Mutating a minibinder against an actinomycete polyketide cyclase family protein

A phenylalanine on a target loop marks one side of a largely helical site on a polyketide cyclase/dehydrase and lipid transport protein from Actinomycetes. The starting design was a 66-residue minibinder that met this site with three helices. All structures and outcomes here are computed predictions, and none comes from an experiment.

Target: MPPLEELPRIDEHAVTVAAPPGTAWRAVLTMLHTTFAAPAAAAAARVLGCEPATTSGWDRPTVGSTVPGFRIVAAAEPRLLVVAGRHRFSRYGIVVRLEPVDGEPGAGGTRVRLESRGAFPGAHGRLYRLAVVGTGGHALAVRRMLAGVRRAAEQRRS

Starting design: MKLAKKMYEANKEFLKKHGFELDPELEEEFEEIIDVAESDDDDGDDGIVAAIWFLNNAMVSAALSR

Predicted complex (target, then binder):
Amino acid sequence: MPPLEELPRIDEHAVTVAAPPGTAWRAVLTMLHTTFAAPAAAAAARVLGCEPATTSGWDRPTVGSTVPGFRIVAAAEPRLLVVAGRHRFSRYGIVVRLEPVDGEPGAGGTRVRLESRGAFPGAHGRLYRLAVVGTGGHALAVRRMLAGVRRAAEQRRS
Amino acid sequence: MKLAKKMYEANKEFLKKHGFELDPELEEEFEEIIDVAESDDDDGDDGIVAAIWFLNNAMVSAALSR
């Protein structure tokens, strides 16, 4: 697996959740499973030839645990989670950073930042980013993933 | 037209407008992913999100790798 810093940066999206970092951390792990262990993701992993292709070790996720399309390659709970994978067309990674939100006492917020990275042949990085932005599909998917993190983190606080 | 299909078609149109076309065989493979994602049997919104993520990633990369 190439080092993460060799994957070109695509973009970053963020959400603030009304939960402490430990709760947000578990919500991120839950979101990855509900999104990428779904039947459509398993089909995509099969069709695209993803490595990893299956779910493994997600009861207590740690470095080496997988969902279809992604392996945890770094984890510093509750601050940093890095997942990466590849298929026949791309090598990619997602860096999730969690930071407590300074604010009023008792707010209990966490900023969840999701940085996307992807490698491709040649020097097409700027064009690749333009294509991703131009259709909006990547941003839509990541924003929906972050909304899922917020829902999971906040649903159990009431 | 459901969201995964909409985004797939938008991706194809965007690539075509910029001079990038997919092989018909790849289109068939990508459409299989959409069929699973839009099946009434088992996928909710989360499966659709995964399909959009993978298709956007794969379609752009495949078009640029020609």
């Amino acid at each position: 697996m190439p080092p993460l810093e060799e994957l070109p940066r695509i973009d970053e999206h963020a959400v603030t959740v009304a939960a402490p970092p430990g709760t947000a951390w578990r919500a991120v792990l839950t979101m990855l499973h509900t999104t990428f262990a779904a039947p459509a993701a398993a089909a995509a992993a099969r069709v695209l030839g993803c490595e990893p292709a299956t779910t493994s070790g997600w009861d207590r996720p740690t470095v080496g645990s997988t969902v279809p399309g992604f392996r945890i390659v770094a984890a510093a709970e509750p601050r940093l989670l890095v997942v990466a994978g590849r298929h026949r067309f791309s090598r990619y990674g997602i860096v999730v950073r969690l930071e407590p939100v300074d604010g009023e006492p008792g707010a209990g917020g966490t900023r969840v930042r999701l940085e996307s990275r992807g490698a491709f042949p040649g020097a097409h990085g700027r064009l690749y980013r333009l294509a991703v932005v131009g259709t909006g599909g990547h941003a839509l998917a990541v924003r929906r993933m972050l909304a899922g993190v917020r829902r999971a983190a906040e649903q159990r606080r009431s | 037209m459901k969201l995964a299909k909409k985004m797939y078609e938008a991706n194809k149109e965007f690539l075509k407008k910029h001079g990038f076309e997919l092989d018909p065989e790849l289109e068939e493979e990508f459409e299989e992913i959409i069929d699973v994602a839009e099946s009434d049997d088992d996928d909710g919104d989360d499966g659709i999100v995964a399909a959009i993520w993978f298709l956007n990633n794969a379609m752009v990369s495949a078009a640029l790798s020609r």

Each trial mutated the current lead, initially the starting design, and was compared with it.

Trial 1. The predicted outcome of N11D+A58F+V60A was a large loss of binding. Originally, N11 in helix 1 hydrogen-bonded to target T135, while A58 and V60 in helix 3 touched target L48 and A131. The variant could not be placed reliably, leaving the added charge, added bulk and shortened side chain all suspect.

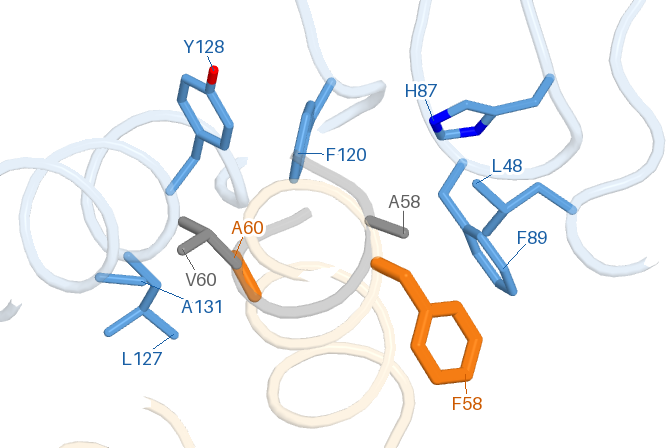
A58F and V60A near target L48, F89 and A131, with old side chains gray, new ones orange and target residues blue. Throughout, dashed lines are the polar contacts of just the one model drawn; the text follows the consensus of the predictions, so the two can differ.

Trial 2. When F14G+F54T was modeled, the complex was strongly destabilized. F14 in helix 1 had covered target L130, G134 and T135, and F54 in helix 3 had nestled among target F36, A41, A44, L48, C50 and G69. No dependable pose emerged, plausibly because both aromatic rings were gone.

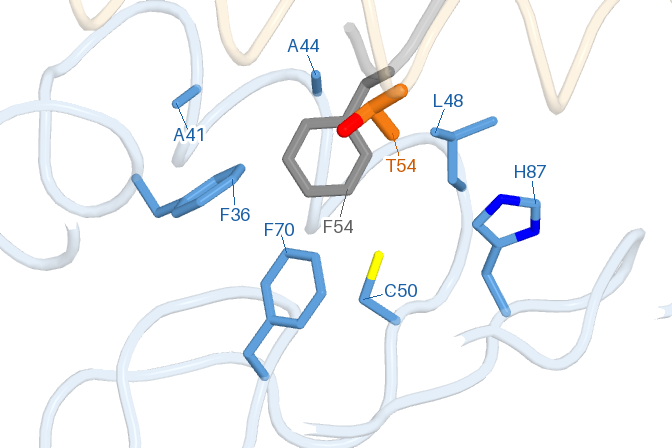
F54T with target F36, A44 and L48.

Trial 3. V49L was predicted to make the binder looser. In helix 3, valine had touched target T35, A141 and R144, but leucine kept only R144, and binder W53 lost target F36. The longer side chain probably fitted poorly here.

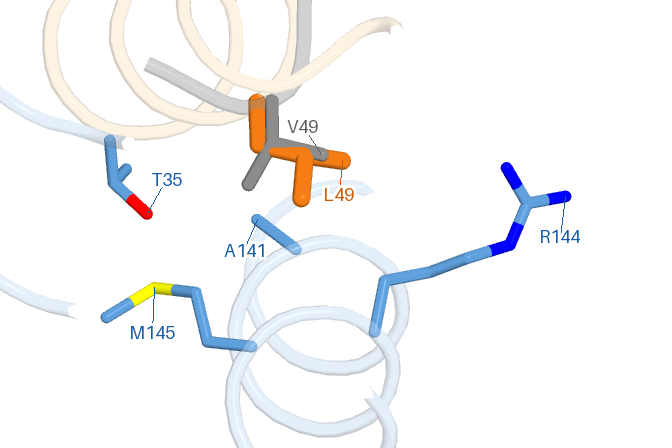
V49L with target T35, A141 and R144.

Trial 4. The W53L variant's computed binding was much weaker than the current lead's. In helix 3, tryptophan had reached target F36, F70, Y92 and A141. Leucine added target H138 but lost F70 and Y92, suggesting that this aromatic pocket needed a large ring.

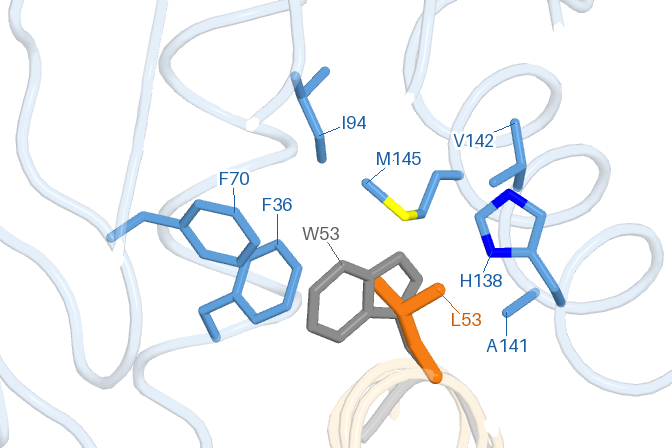
W53L with target F36, F70, H138 and A141.

Trial 5. Predicted affinity following L3M+E32Q decreased. Methionine in helix 1 preserved leucine's contact with target L140. In helix 2, neutral glutamine gave up glutamate's salt bridge to target R46 and only grazed V47, a plausible but untested explanation.

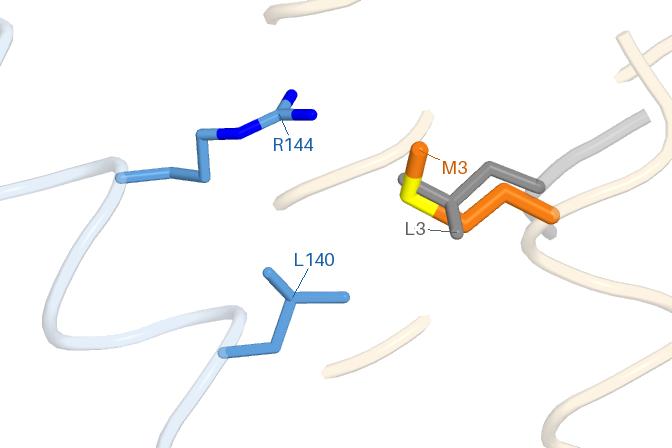
L3M with target L140 and R144.

Trial 6. After D42V+G47V, the modeled affinity was lower. Loop position 42 had no lasting target contact either way, and position 47 in helix 3 still only brushed target A38. Binder D46, W53 and F54 lost contacts while others gained them, so the cause was unclear.

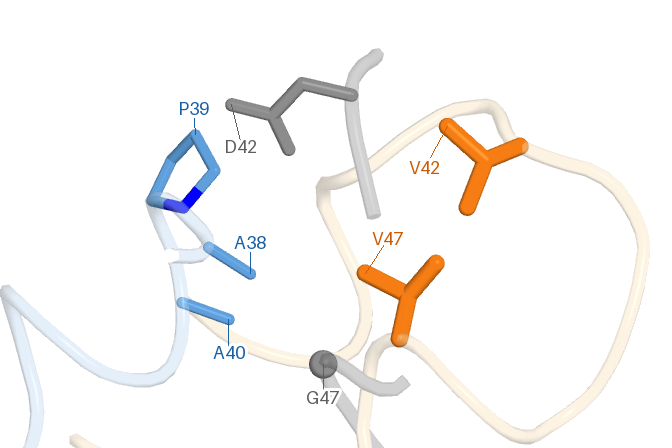
D42V and G47V with target A38, P39 and A40.

Trial 7. F54M+V60I+A62S, all in helix 3, brought a large predicted loss of binding. M54 kept target F36 and A44 and added A45, but lost A41, L48, C50 and G69. I60 extended to target Y128 and V132, and S62 retained target F89. As in trial 2, removing the ring at 54 may have been costly.

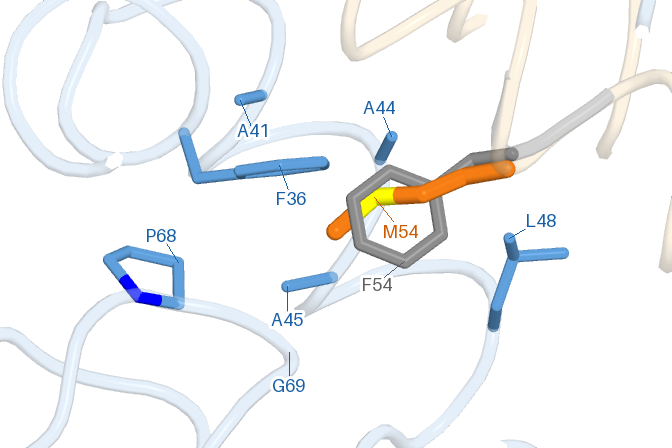
F54M with target F36, A44, A45 and L48.

Trial 8. Modeling F30W+G47F+N56H left the complex greatly destabilized. F30 in helix 2 had rested against target L48 and F89, G47 had skimmed target A38 and A40, and N56 in helix 3 had hydrogen-bonded to target T135. All grew larger, so crowding was possible, but no trustworthy pose was available to show it.

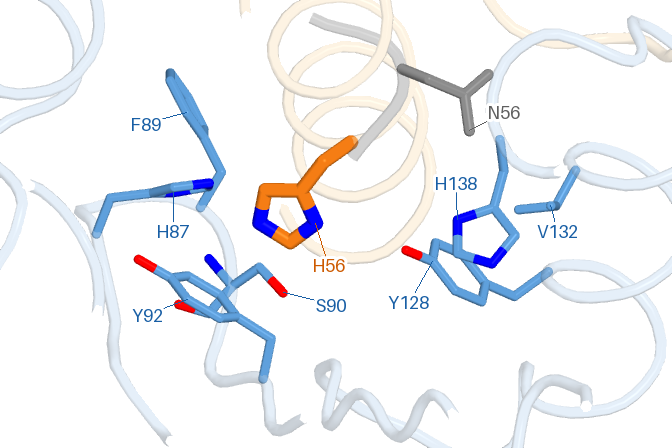
N56H laid onto the earlier design's pose, with target Y92, V132 and H138.

Trial 9. I33D made for a far looser binder in the prediction, with no reliable placement on the target. Isoleucine in helix 2 had lain against target A44, V47 and L48. Aspartate would presumably shed water there without finding a partner for its charge.

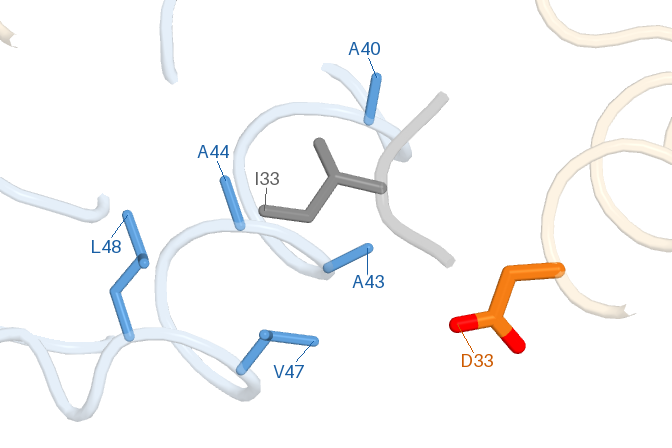
I33D laid onto the earlier design's pose, with target A44, V47 and L48.

Trial 10. For E29Y, predicted binding was weaker than the current lead's. Tyrosine in helix 2 touched target V47, L48 and F89 and hydrogen-bonded to the V47 backbone. However, glutamate's salt bridge to target R88 vanished, as did binder E32's to target R46. The charge pairs apparently outweighed the new packing.

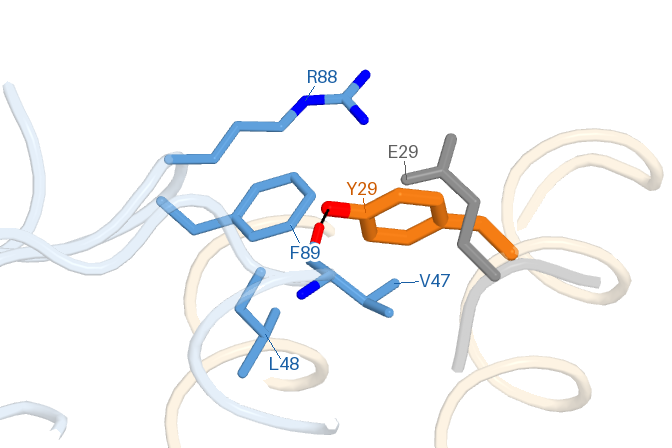
E29Y with target V47, L48, R88 and F89.

Trial 11. Computed affinity increased following M7Q+N11T. In helix 1, M7 had touched target L140, whereas Q7 hydrogen-bonded to the backbone of target T135 and touched G137. T11 kept asparagine's contact with T135 but not its hydrogen bond. Binder N56 also gained a bond to the target V132 backbone. Satisfying exposed backbone groups may have helped, and the pair became part of the current lead.

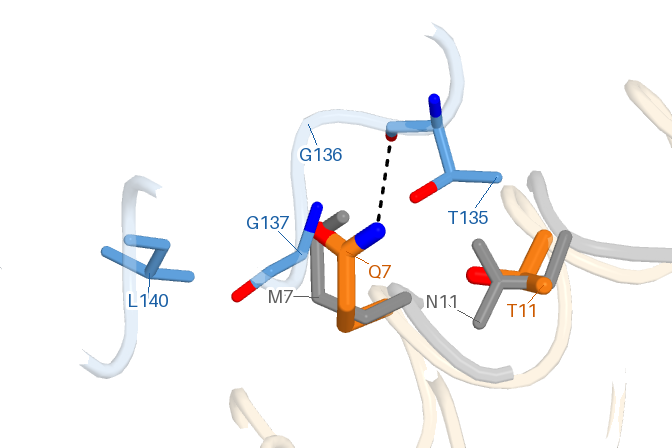
M7Q and N11T with target T135, G137 and L140.

Trial 12. After F14G+V36L+V60P, predicted affinity was lower. G14 abandoned target G134 and T135, L36 in helix 2 loosened valine's hold on target P39, A40 and A43, and P60 lost target A131. Binder Q7's backbone bond to the target also disappeared. Glycine and proline both tend to weaken helices, which may have contributed.

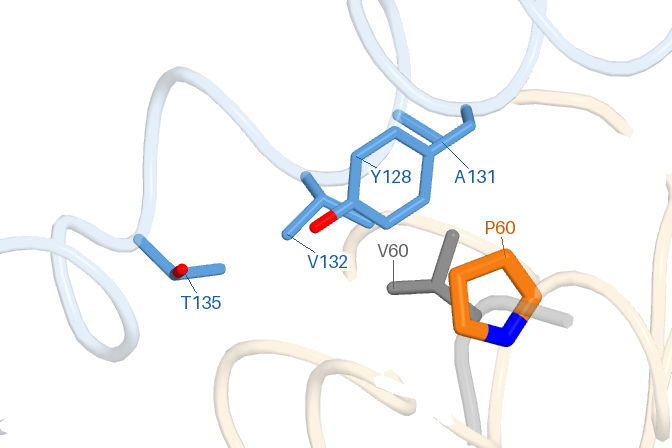
V60P with target Y128, A131 and V132.

Trial 13. The outcome of A37S+D46N was a modeled loss of binding. Position 37 in helix 2 still grazed target A40, and position 46 in helix 3 still met target T34. These contacts explained little, although binder E32 lost its salt bridge and V36 slipped off target P39 and A40.

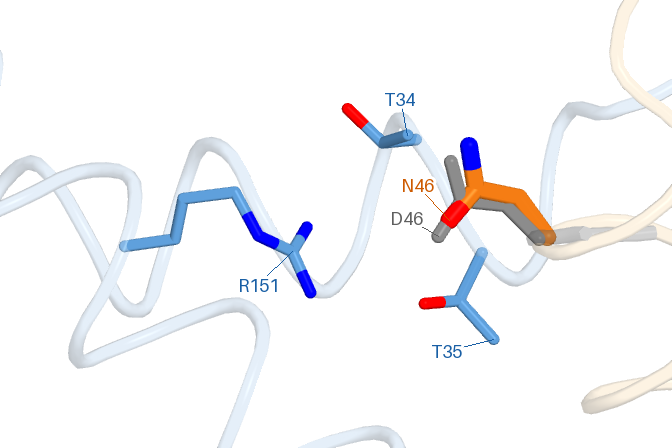
D46N with target T34, T35 and R151.

Trial 14. When V49T was modeled, the complex was stabilized. Threonine kept valine's contacts with target T35, A141 and R144, and added a hydrogen bond to R144. Binder D45 gained a salt bridge and backbone hydrogen bond to that arginine. Unlike leucine, threonine preserved valine's shape while offering a hydroxyl, which likely explained the gain. It was carried forward.

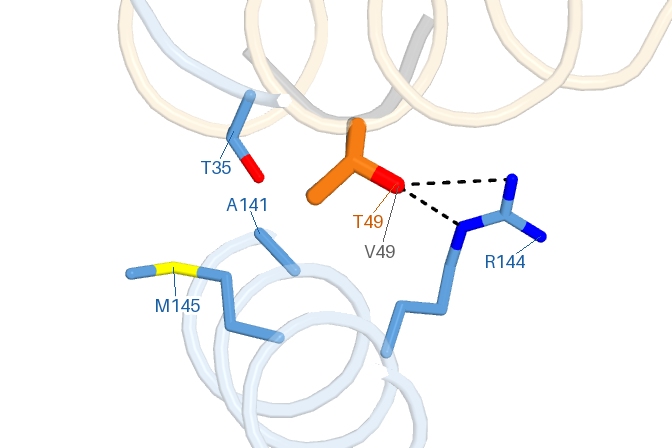
V49T with target T35, A141 and R144.

Trial 15. F14W+D46G+N57Q was predicted to make the binder tighter. W14 retained target G134 and T135, added A131 and hydrogen-bonded to the G134 backbone, as phenylalanine's ring could not. G46 largely released target T34. In helix 3, Q57 kept the hydrogen bond to target H87 and traded one to S90 for contact with Y92. All three entered the current lead, their separate contributions unknown.

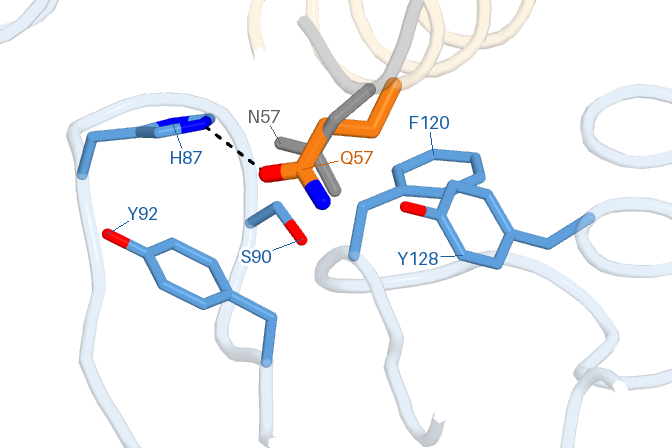
N57Q with target H87, S90 and Y92.

Trial 16. The W14H+V60F variant's expected binding was weaker than the current lead's. Histidine lost target A131 and the bond to G134. F60 kept target A131 but exchanged Y128 and V132 for L130. A smaller ring at 14 and a bulkier residue at 60 may both have fitted less well.

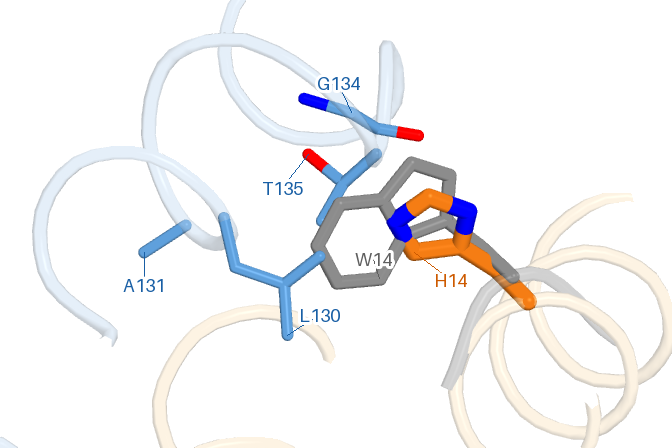
W14H with target A131, G134 and T135.

Trial 17. Predicted affinity fell steeply following E29Q+A50G+A62I. Q29 touched target V47 instead of pairing with R88, echoing trial 10. In helix 3, G50 lacked the methyl that had nestled against target T35, F36 and A41. I62 still met target F89, but binder L26 and F30 no longer did, perhaps displaced by it.

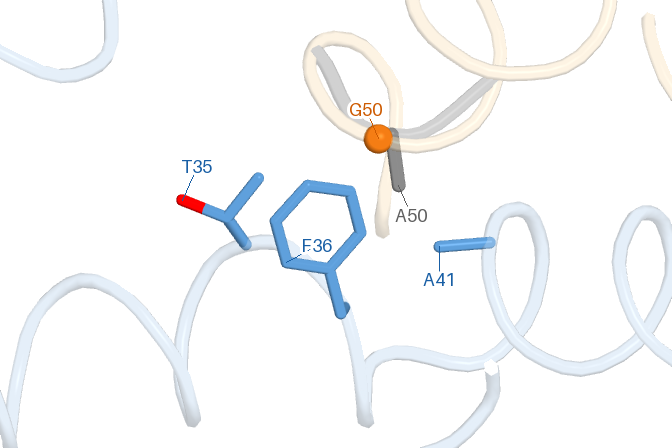
A50G with target T35, F36 and A41.

Trial 18. After F30Y+I52M, computed affinity was far lower. Y30 scarcely reached target L48 and F89, perhaps because its hydroxyl suited that nonpolar patch poorly. In helix 3, M52 kept target L140 and A141 but swapped G137 for R144. Either mutation could have been responsible.

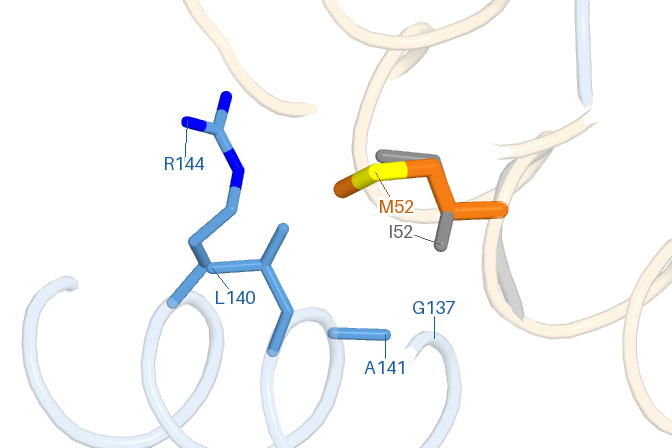
I52M with target G137, L140, A141 and R144.

Trial 19. L3M+I33L produced a large predicted loss of binding. M3 kept target L140 and R144. L33 held target A44 and V47 but lost L48, as did binder F30, and binder V36 lost target P39 and A43. Isoleucine's shape seemed to matter, though L3M was never tested alone.

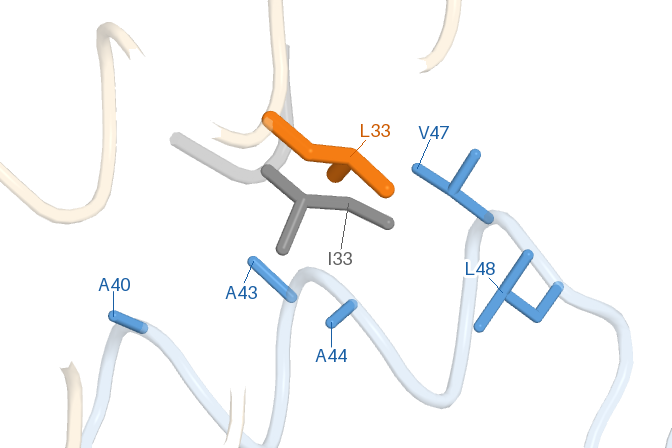
I33L with target A44, V47 and L48.

The best design came from trial 15 and carried M7Q+N11T+F14W+D46G+V49T+N57Q. Its predicted binding was far stronger than the starting design's, and its interface was modeled with confidence.

Final design: MKLAKKQYEATKEWLKKHGFELDPELEEEFEEIIDVAESDDDDGDGGITAAIWFLNQAMVSAALSR

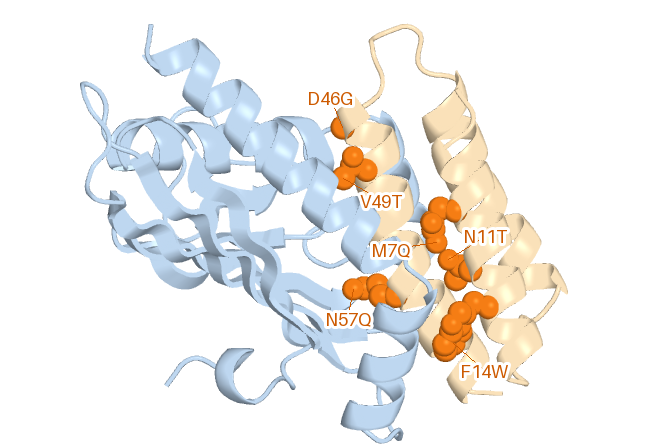
The final complex, with the target pale blue, the binder pale orange and side chains that differ from the start as orange spheres.

The predictions favored a closely fitted nonpolar core: binder W53 against target F36, F70 and Y92, and I33 against target A44, V47 and L48. Phenylalanines at binder positions 30 and 54, alanine at 50, isoleucine at 52 and valine at 60 also looked worth keeping, though these were only changed in combination.

Around that core, they favored acidic side chains at binder positions 29 and 32 for target R88 and R46, and a compact hydroxyl-bearing residue at 49 for target R144. The best design also offered hydrogen bond donors at 7, 14 and 56 to the target backbone, and Q57 to target H87. The predictions argued against placing charge in the core, shrinking its aromatic rings, lengthening snugly fitted side chains or trading salt bridges for extra packing.